Our target is a bacterial ATPase, with this sequence: MREGERRGTVGRESKNPYFEGQKYPEPTVCPRCSLVYHAGRWQKVDEAPSHPVQESHCPACRREIDRYPAGLVVLRGAYLKKHHQEILNIVRNQAASAAAARPLQRIMWVKEGQGEVEIATTNGHLALRIGKAIKSASKGDLTIKRAAEDQLVRVYWERED

We begin with this 66-residue minibinder: NEEEEYLDLLEEIENEFEKFQLRFEDKIDELLEKGFIDDYEYELLEFFAFLIYKEFVKIMEKLEQQ

In silico complex, binder last:
Amino acid sequence: MREGERRGTVGRESKNPYFEGQKYPEPTVCPRCSLVYHAGRWQKVDEAPSHPVQESHCPACRREIDRYPAGLVVLRGAYLKKHHQEILNIVRNQAASAAAARPLQRIMWVKEGQGEVEIATTNGHLALRIGKAIKSASKGDLTIKRAAEDQLVRVYWERED
Amino acid sequence: NEEEEYLDLLEEIENEFEKFQLRFEDKIDELLEKGFIDDYEYELLEFFAFLIYKEFVKIMEKLEQQ
């Protein structure tokens, strides 16, 4: 079914520059974070494989090296100013949860200035989870936009009071 | 007035779409976490979410120009 029937070119038109549309040979080991590509997934392993077929940076490490995020979260508003530490704790909790279950979903940086906080992520869904978690805990206005050229997910959260 | 009501209803539709996006992404993550899909299938579903968003935006822009 999948190979014998094509409906447009959706799978071949992915705009994620760190996804080639092909699977890695198994096992492939990321030399930077030690994740192992096995069973079609980059995952943590208890023991490093004895004879990896190759070494290659995982997509998350490639983005970190290139400083090329898949998600950007922008936080604004007077409520952020009053509750800065609480909101940053929510952000850190989402990163910790992701590290345990989804090792390709990482925070790349947190930049602060001018009453604004910007969080960059290696994965667009982590950006969405951060925004959702903040809206759930602190309400406010959440807006989600996706860039056409590279599938960059932008998440805007704002609350004034 | 009728124009204000129309725009308010469009905003409600946008809010419902935002809720859908969040729920859809959560389920894609759940499939991956539980091992039901691999990284390749995950990326295909993320691209599908992008296409849905792209079409939604086109439609909403058209409706907002009325």
């Amino acid at each position: 079914m999948r190979e014998g029937e094509r409906r447009g070119t959706v799978g071949r038109e992915s705009k994620n520059p760190y996804f080639e549309g092909q699977k890695y040979p198994e096992p492939t080991v990321c030399p930077r974070c030690s994740l192992v590509y096995h069973a079609g997934r980059w995952q943590k392993v208890d023991e490093a494989p004895s004879h990896p077929v190759q070494e290659s940076h995982c997509p998350a490490c490639r983005r970190e090296i290139d400083r090329y995020p898949a998600g950007l979260v922008v936080l604004r508003g007077a409520y952020l100013k009053k509750h800065h530490q609480e909101i940053l704790n929510i952000v850190r909790n989402q990163a910790a949860s992701a590290a345990a279950a989804r090792p390709l979903q990482r925070i790349m940086w947190v930049k602060e200035g001018q009453g604004e906080v910007e969080i960059a992520t290696t994965n667009g869904h982590l950006a969405l989870r951060i925004g959702k978690a903040i809206k759930s805990a602190s309400k406010g206005d959440l807006t989600i936009k996706r860039a056409a050229e590279d599938q960059l997910v932008r998440v805007y959260w704002e609350r004034e009071d | 007035n009728e124009e204000e009501e129309y725009l308010d209803l469009l905003e409600e539709i946008e809010n419902e779409f935002e809720k859908f996006q969040l729920r859809f992404e959560d389920k894609i993550d759940e499939l991956l976490e539980k091992g039901f899909i691999d990284d390749y299938e995950y990326e295909l579903l993320e691209f599908f979410a992008f296409l849905i968003y792209k079409e939604f935006v086109k439609i909403m822009e058209k409706l907002e120009q009325q």

Structures and outcomes alike are computed rather than measured, with each effect read from a comparison of predicted interfaces.

## Design 1: D29E

Let's start in the binder's first helix, with D29E. Asp29 forms salt bridges with the target's Arg102 and Arg129, and hydrogen bonds with its Gln105 and His125.

For this substitution, the model expects binding to fall sharply. It can no longer place the binder with confidence. The charge is unchanged, so the extra methylene probably spoils a close polar fit. The starting sequence remains our template, the best design so far, on which we build.

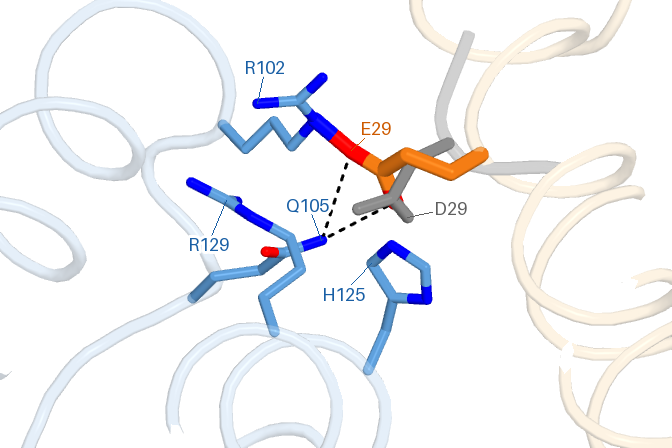
D29E beside target Arg102, Gln105, His125 and Arg129, with the old side chain gray, the new one orange and target residues blue. Only one of the repeated predictions is pictured each time, with dashes for its possible hydrogen bonds; the text goes by what most predictions agree on, which may be fewer bonds.

## Design 2: F47E

In the second helix, F47E replaces a ring lying against the target's Glu13, Ser14 and Gln151.

This substitution favors predicted binding, and it becomes the template. Glu47 only grazes target Lys15 and Gln151, but the binder's Gln21 gains a hydrogen bond to target Arg146, and its Phe50 settles against Arg146 and Ala147. The benefit may come from those indirect gains.

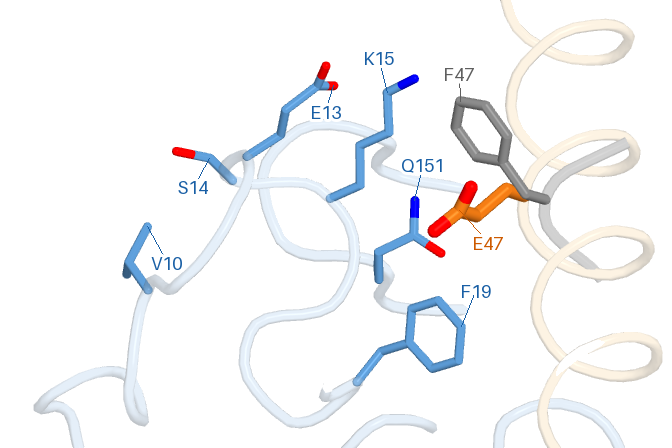
F47E with target Glu13, Ser14, Lys15, Phe19 and Gln151.

## Design 3: L22I

Back in the first helix, L22I alters a leucine that touches the target's Leu128, Lys132 and Ile144.

Per the model, affinity probably changes little. Ile22 loses target Leu128 but keeps the others, suggesting that this particular contact is dispensable. We keep the template.

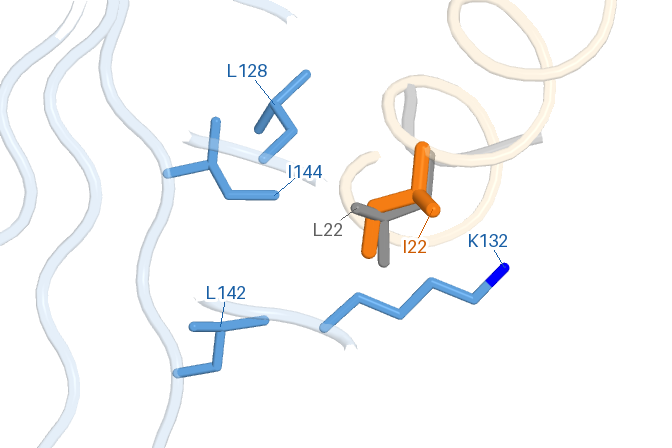
L22I near target Leu128, Lys132 and Ile144.

## Design 4: F50M

Now consider F50M. In the second helix, Phe50 spreads across the target's Arg146, Ala147, Ala148, Gln151, Leu152 and Val153.

Against the template, the variant loses on predicted affinity. Of that patch, Met50 retains only Arg146. The binder's Gln21 also loses its hydrogen bond, although its Lys54 reaches target Ala148. A slender, flexible chain apparently cannot cover this surface as a ring does, so Phe50 stays.

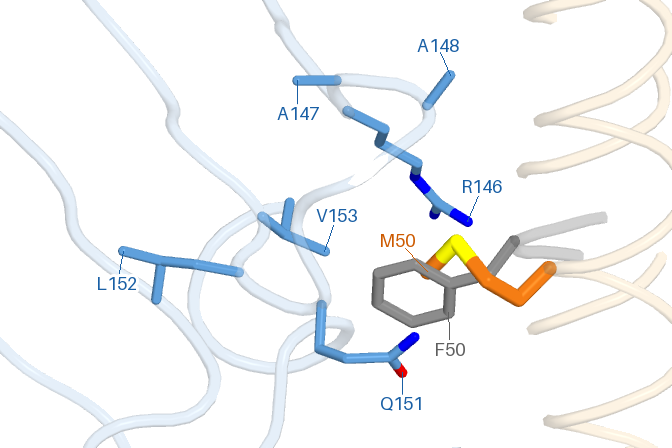
F50M against target Arg146 through Ala148 and Gln151 through Val153.

## Design 5: E47M

With E47M we swap the glutamate that brushes target Lys15 and Gln151 for something hydrophobic.

Should the binder carry it, its predicted affinity holds about steady. Met47 rests on the target's Ser14 and Phe19, but as with the original phenylalanine, more packing here seems to offer no advantage over glutamate. The template keeps Glu47.

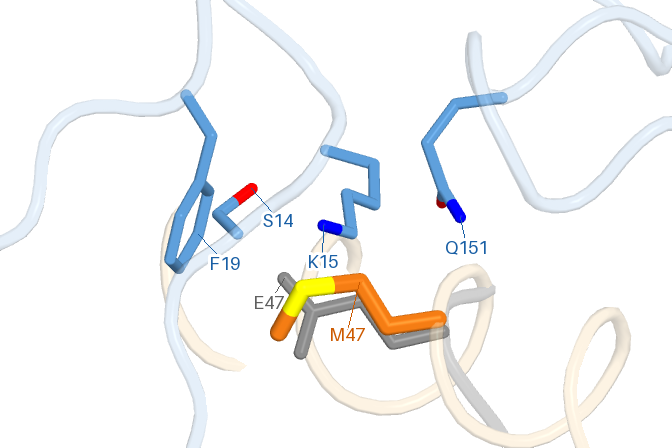
E47M alongside target Ser14, Lys15, Phe19 and Gln151.

## Design 6: D29N

D29N keeps the size of Asp29 but removes the charge that pairs with target Arg102 and Arg129, next to Gln105 and His125.

Variant versus template on modelled binding: roughly a tie, so Asp29 stays. Asn29 gives up the salt bridges, yet still hydrogen-bonds to target Gln105 and touches His125. Elsewhere, the first helix sheds contacts while the binder's Ile37 and Tyr40 gain some. Set beside D29E, this suggests that size matters more than charge here.

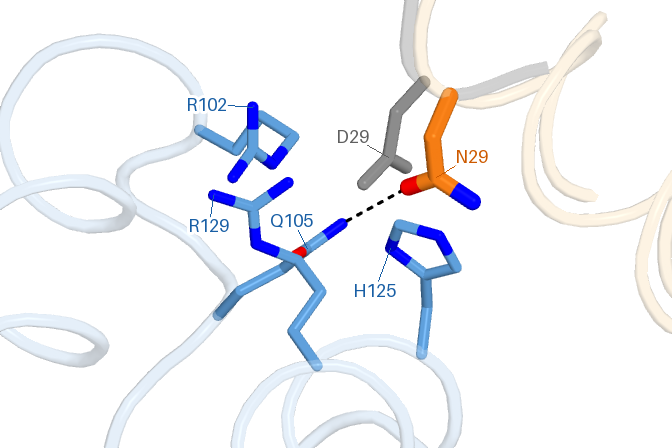
D29N among target Arg102, Gln105, His125 and Arg129.

## Design 7: E43H

Next is E43H, in the second helix. Glu43 hydrogen-bonds to the target's Asn16 and leans on its Phe19.

Here the model expects binding to hold. His43 touches both residues without the hydrogen bond, so that bond may contribute little. The template is unchanged.

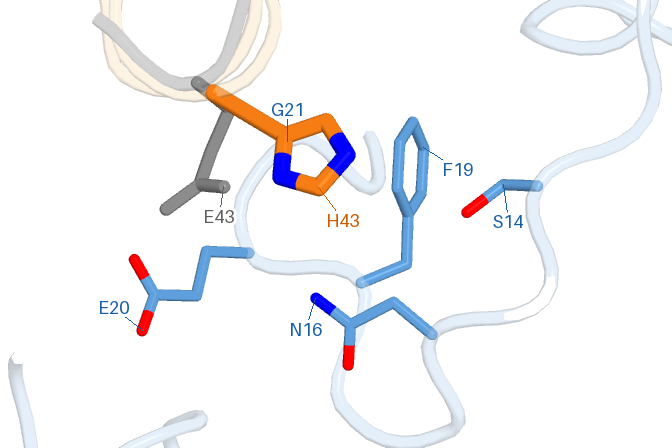
E43H near target Asn16 and Phe19.

## Design 8: L22S

L22S puts a small polar residue where leucine meets target Leu128, Lys132 and Ile144.

This substitution favors binding in the prediction, and we carry it forward. Ser22 hydrogen-bonds to target Lys132, and the binder shifts position. Its Glu18 gains a salt bridge to target Arg146, while its Gln21 and Glu25 lose their bonds to that arginine. Its Leu32 and Tyr40 pick up target Arg102 and Lys23, respectively. Since isoleucine made little difference, shedding bulk or adding a hydroxyl may be what allows a better fit.

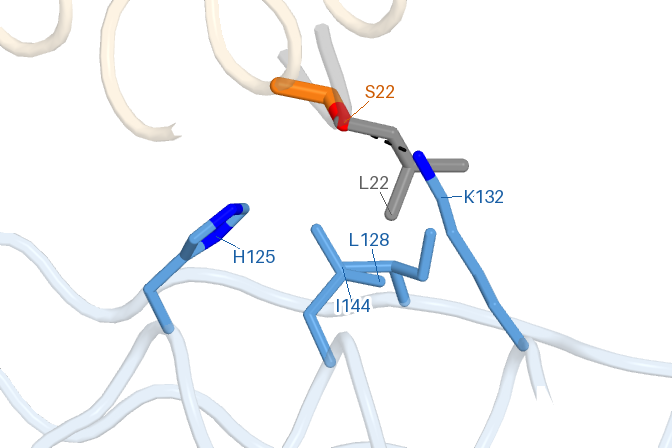
L22S with target His125, Leu128, Lys132 and Ile144.

## Design 9: D29G

D29G removes the side chain that links the binder's position 29 to target Arg102, Arg129 and Gln105.

Per the model, this probably lowers affinity a great deal, and we keep Asp29. No reliable arrangement of the complex emerges. Unlike asparagine, glycine offers no side-chain hydrogen bond, and its flexibility may also loosen the helix.

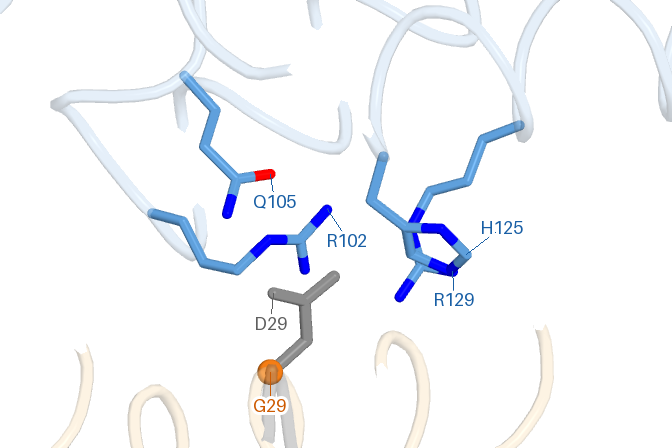
D29G, overlaid on the template's pose, with target Arg102, Gln105, His125 and Arg129.

## Design 10: Y53A

Farther along the second helix we have Y53A. Tyr53 lies against the target's Arg146 and hydrogen-bonds to its backbone.

Against the template, this variant loses heavily on predicted affinity and is set aside. Ala53 still touches that arginine, but the backbone bond is gone, as is the salt bridge from the binder's Glu18. A methyl group probably cannot secure this target strand.

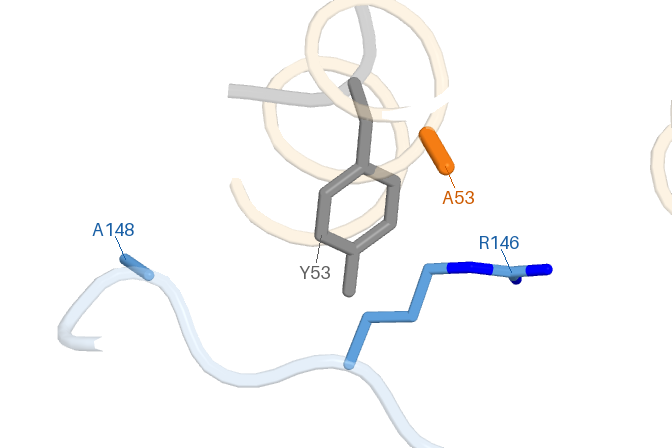
Y53A beside target Arg146 and Ala148.

## Design 11: L44A

L44A shortens a second-helix leucine that rests on the target's Phe19.

With this substitution, the binder's affinity is expected to fall. Ala44 makes no consistent contact with the target, and although the binder's Gln21 now touches target Arg146, the lost hydrophobic packing likely matters more. Leu44 stays.

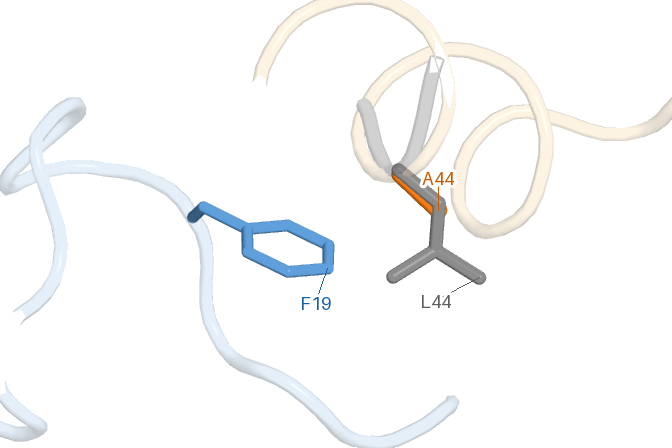
L44A next to target Phe19.

## Design 12: Y53H

Y53H returns us to the tyrosine that lies on target Arg146 and bonds to its backbone.

Comparing predicted binding, the advantage goes to the variant, our new template. His53 preserves both interactions, and the binder's Gln21 comes into contact with the same arginine. Recalling alanine, we can infer that the hydrogen bond matters, and that a smaller ring may supply it more comfortably.

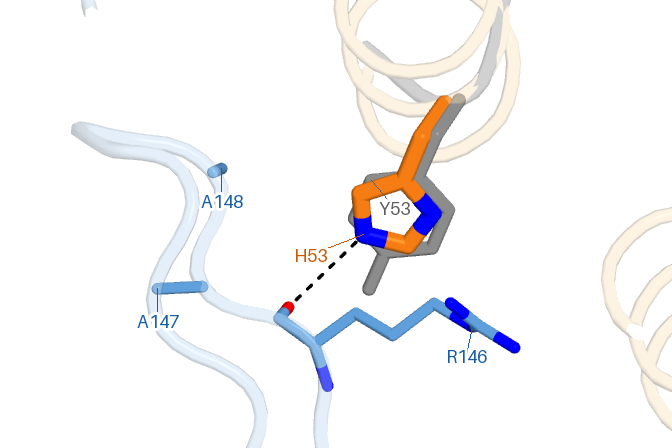
Y53H with target Arg146, Ala147 and Ala148.

## Design 13: Y40E

Near the start of the second helix comes Y40E. Tyr40 covers the target's Phe19, Gly21, Gln22 and Lys23, and hydrogen-bonds to the Gly21 backbone.

For this substitution, the model expects weaker binding. Glu40 makes only glancing contact with target Arg12 and Phe19. This target loop seems to need the broad face of a ring, and the template retains Tyr40.

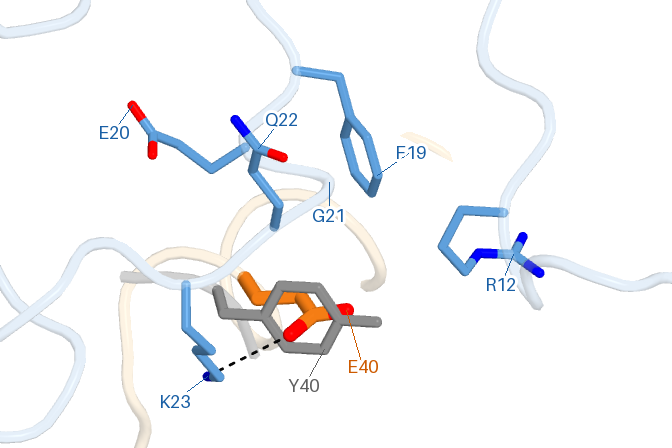
Y40E near target Arg12 and Phe19 through Lys23.

## Design 14: D39N and E47D

Here D39N and E47D arrive together. The binder's Asp39 pairs backbone to backbone with target Gly40, touches Arg41 and hydrogen-bonds to the Trp42 backbone. The binder's Glu47 now rests on target Phe19.

Together they disfavor predicted binding, and neither is kept. Asn39 preserves the aspartate's contacts, while Asp47 trades Phe19 for a hydrogen bond to target Gln151. Despite gains at its Glu25 and Asp29, the binder loses Leu32's bond to target Arg41 and its packing against Arg102. That may explain the decline, but we cannot assign it to either substitution.

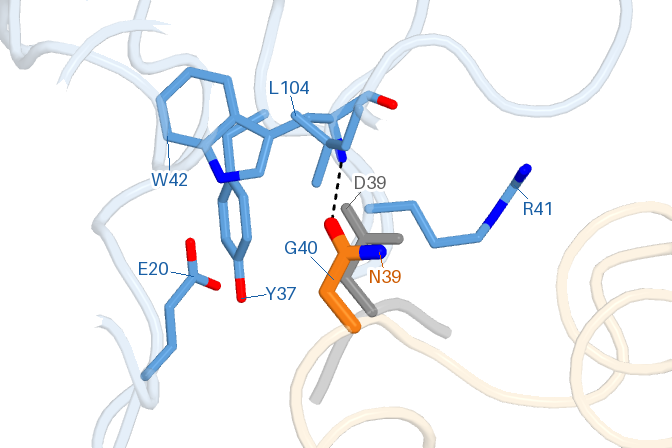
D39N among target Tyr37, Gly40, Arg41 and Trp42.

## Design 15: E18I

E18I changes a first-helix glutamate that touches target Ile144 and forms a salt bridge with Arg146.

The model says affinity probably drops steeply, so Glu18 stays. Ile18 cannot form the salt bridge and scarcely reaches Ile144, while the binder's Gln21 and Phe50 lose contacts nearby. Reach and negative charge appear more useful here than hydrophobicity.

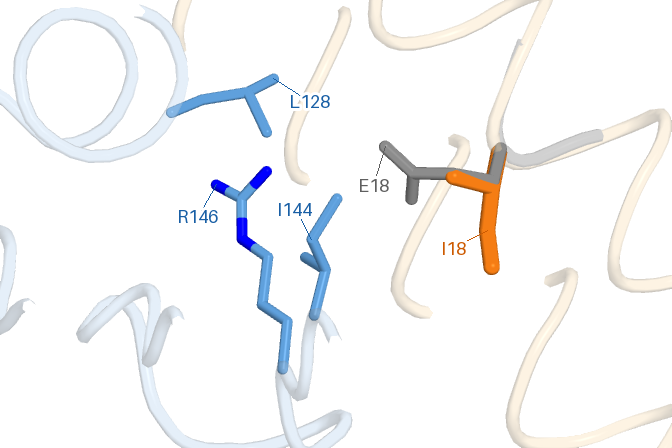
E18I with target Leu128, Ile144 and Arg146.

## Design 16: E43A

E43A trims the glutamate that bonds to target Asn16 and touches Phe19.

The variant roughly ties with the template on predicted affinity and is not adopted. Ala43 keeps only Phe19, and the binder's Tyr40, Leu44 and Glu47 lose contact with that ring. As with histidine, the Asn16 bond looks optional, though the contacts don't explain why the lost packing is tolerated.

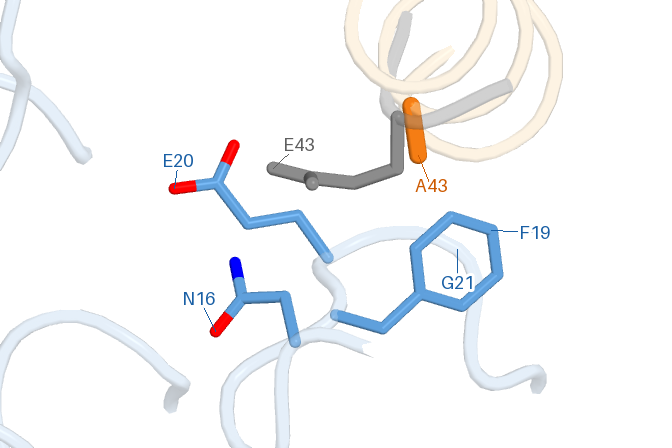
E43A beside target Asn16 and Phe19.

## Design 17: D39E

D39E lengthens the aspartate that opens the second helix and meets target Gly40, Arg41 and Trp42.

Should the binder carry it, computed affinity falls a long way. Glu39 still contacts those residues, but the hydrogen bond to the Trp42 backbone disappears, as does the bond from the binder's Tyr42 to target Gln105. A backbone partner has little freedom to adjust, so the longer chain probably overshoots. We keep Asp39.

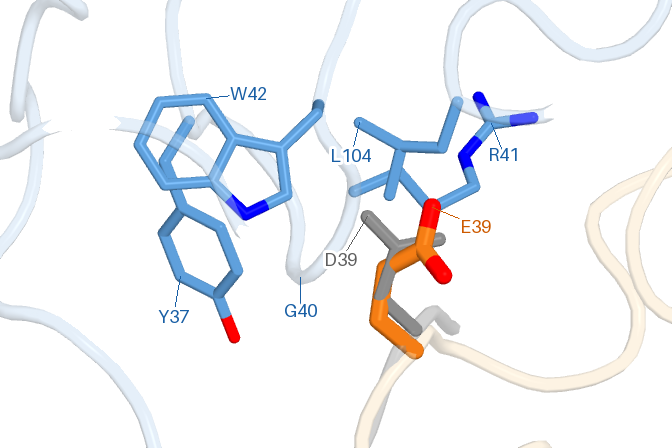
D39E with target Gly40, Arg41, Trp42 and Leu104.

## Design 18: L32Y and F50W

L32Y and F50W enlarge a residue in each helix. Leu32 touches target Arg41 and Arg102, with a backbone hydrogen bond to Arg41. Phe50 currently meets target Ala148, Asp150 and Gln151.

Variant versus template on predicted binding: advantage to the variant, and both substitutions go forward. Tyr32 keeps leucine's contacts, while Trp50 spans target Arg146 through Ala148 and Gln151 through Val153. The binder's Gln21 and Glu25 regain their bonds to Arg146. Wider aromatic coverage would fit what we saw with methionine, but neither substitution is tested alone.

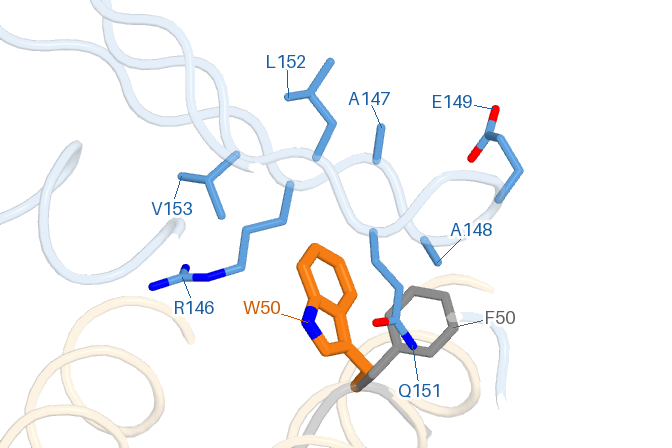
F50W against target Arg146 through Glu149 and Gln151 through Val153.

## Design 19: E33W

E33W replaces a first-helix glutamate that lies against target Ala101 and forms a salt bridge with Arg102.

The model expects binding to fall markedly, and the template stands. Trp33 touches only Arg102, without the salt bridge, and the binder's Asp26 switches its own from target Arg129 to Lys132. Lost charge, added bulk or both could be responsible.

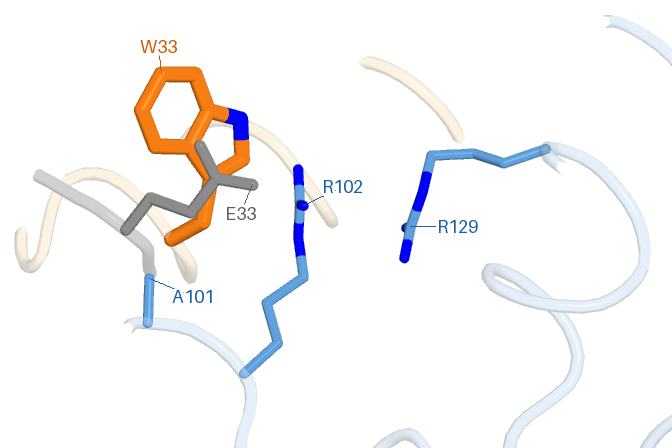
E33W near target Ala101, Arg102 and Arg129.

## What the predictions favor

Our best design carries L22S, L32Y, F47E, F50W and Y53H. Its interface is modelled confidently, and its predicted binding is far better than at the start.

Here is its sequence: NEEEEYLDLLEEIENEFEKFQSRFEDKIDELYEKGFIDDYEYELLEEFAWLIHKEFVKIMEKLEQQ

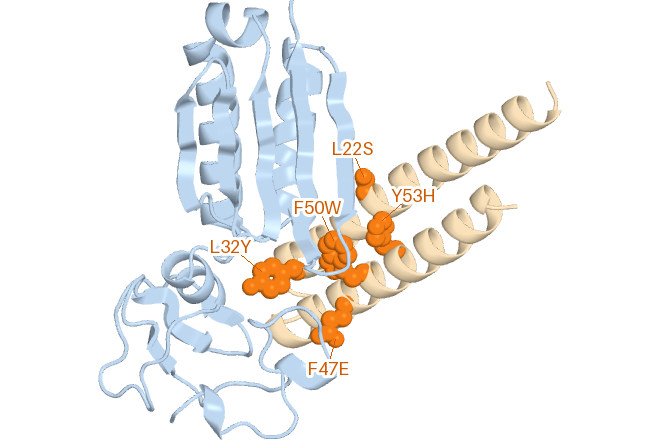
The whole final complex, with the target pale blue, the binder pale orange and side chains that differ from the start as orange spheres.

So what does this target want? Along the binder's first helix, the predictions favor glutamates at 18 and 33, facing target Arg146 and Arg102. Position 29 calls for a short polar side chain, aspartate or asparagine, that reaches target Gln105. At 22, small, polar serine does better than leucine.

Along the second helix, they favor Asp39 and His53 for hydrogen bonds to the target's backbone, Tyr40 and Leu44 against the loop around target Phe19, and a broad aromatic at 50. Tryptophan there is supported only in combination with the binder's Tyr32. Position 43 is forgiving, and at 47 glutamate beats phenylalanine and is matched by methionine.

The predictions argue against lengthening the binder's Asp29 or Asp39, stripping position 29, 44 or 53 down to a tiny residue, giving up the rings at 40 and 50, and putting hydrophobic bulk in place of Glu18 or Glu33.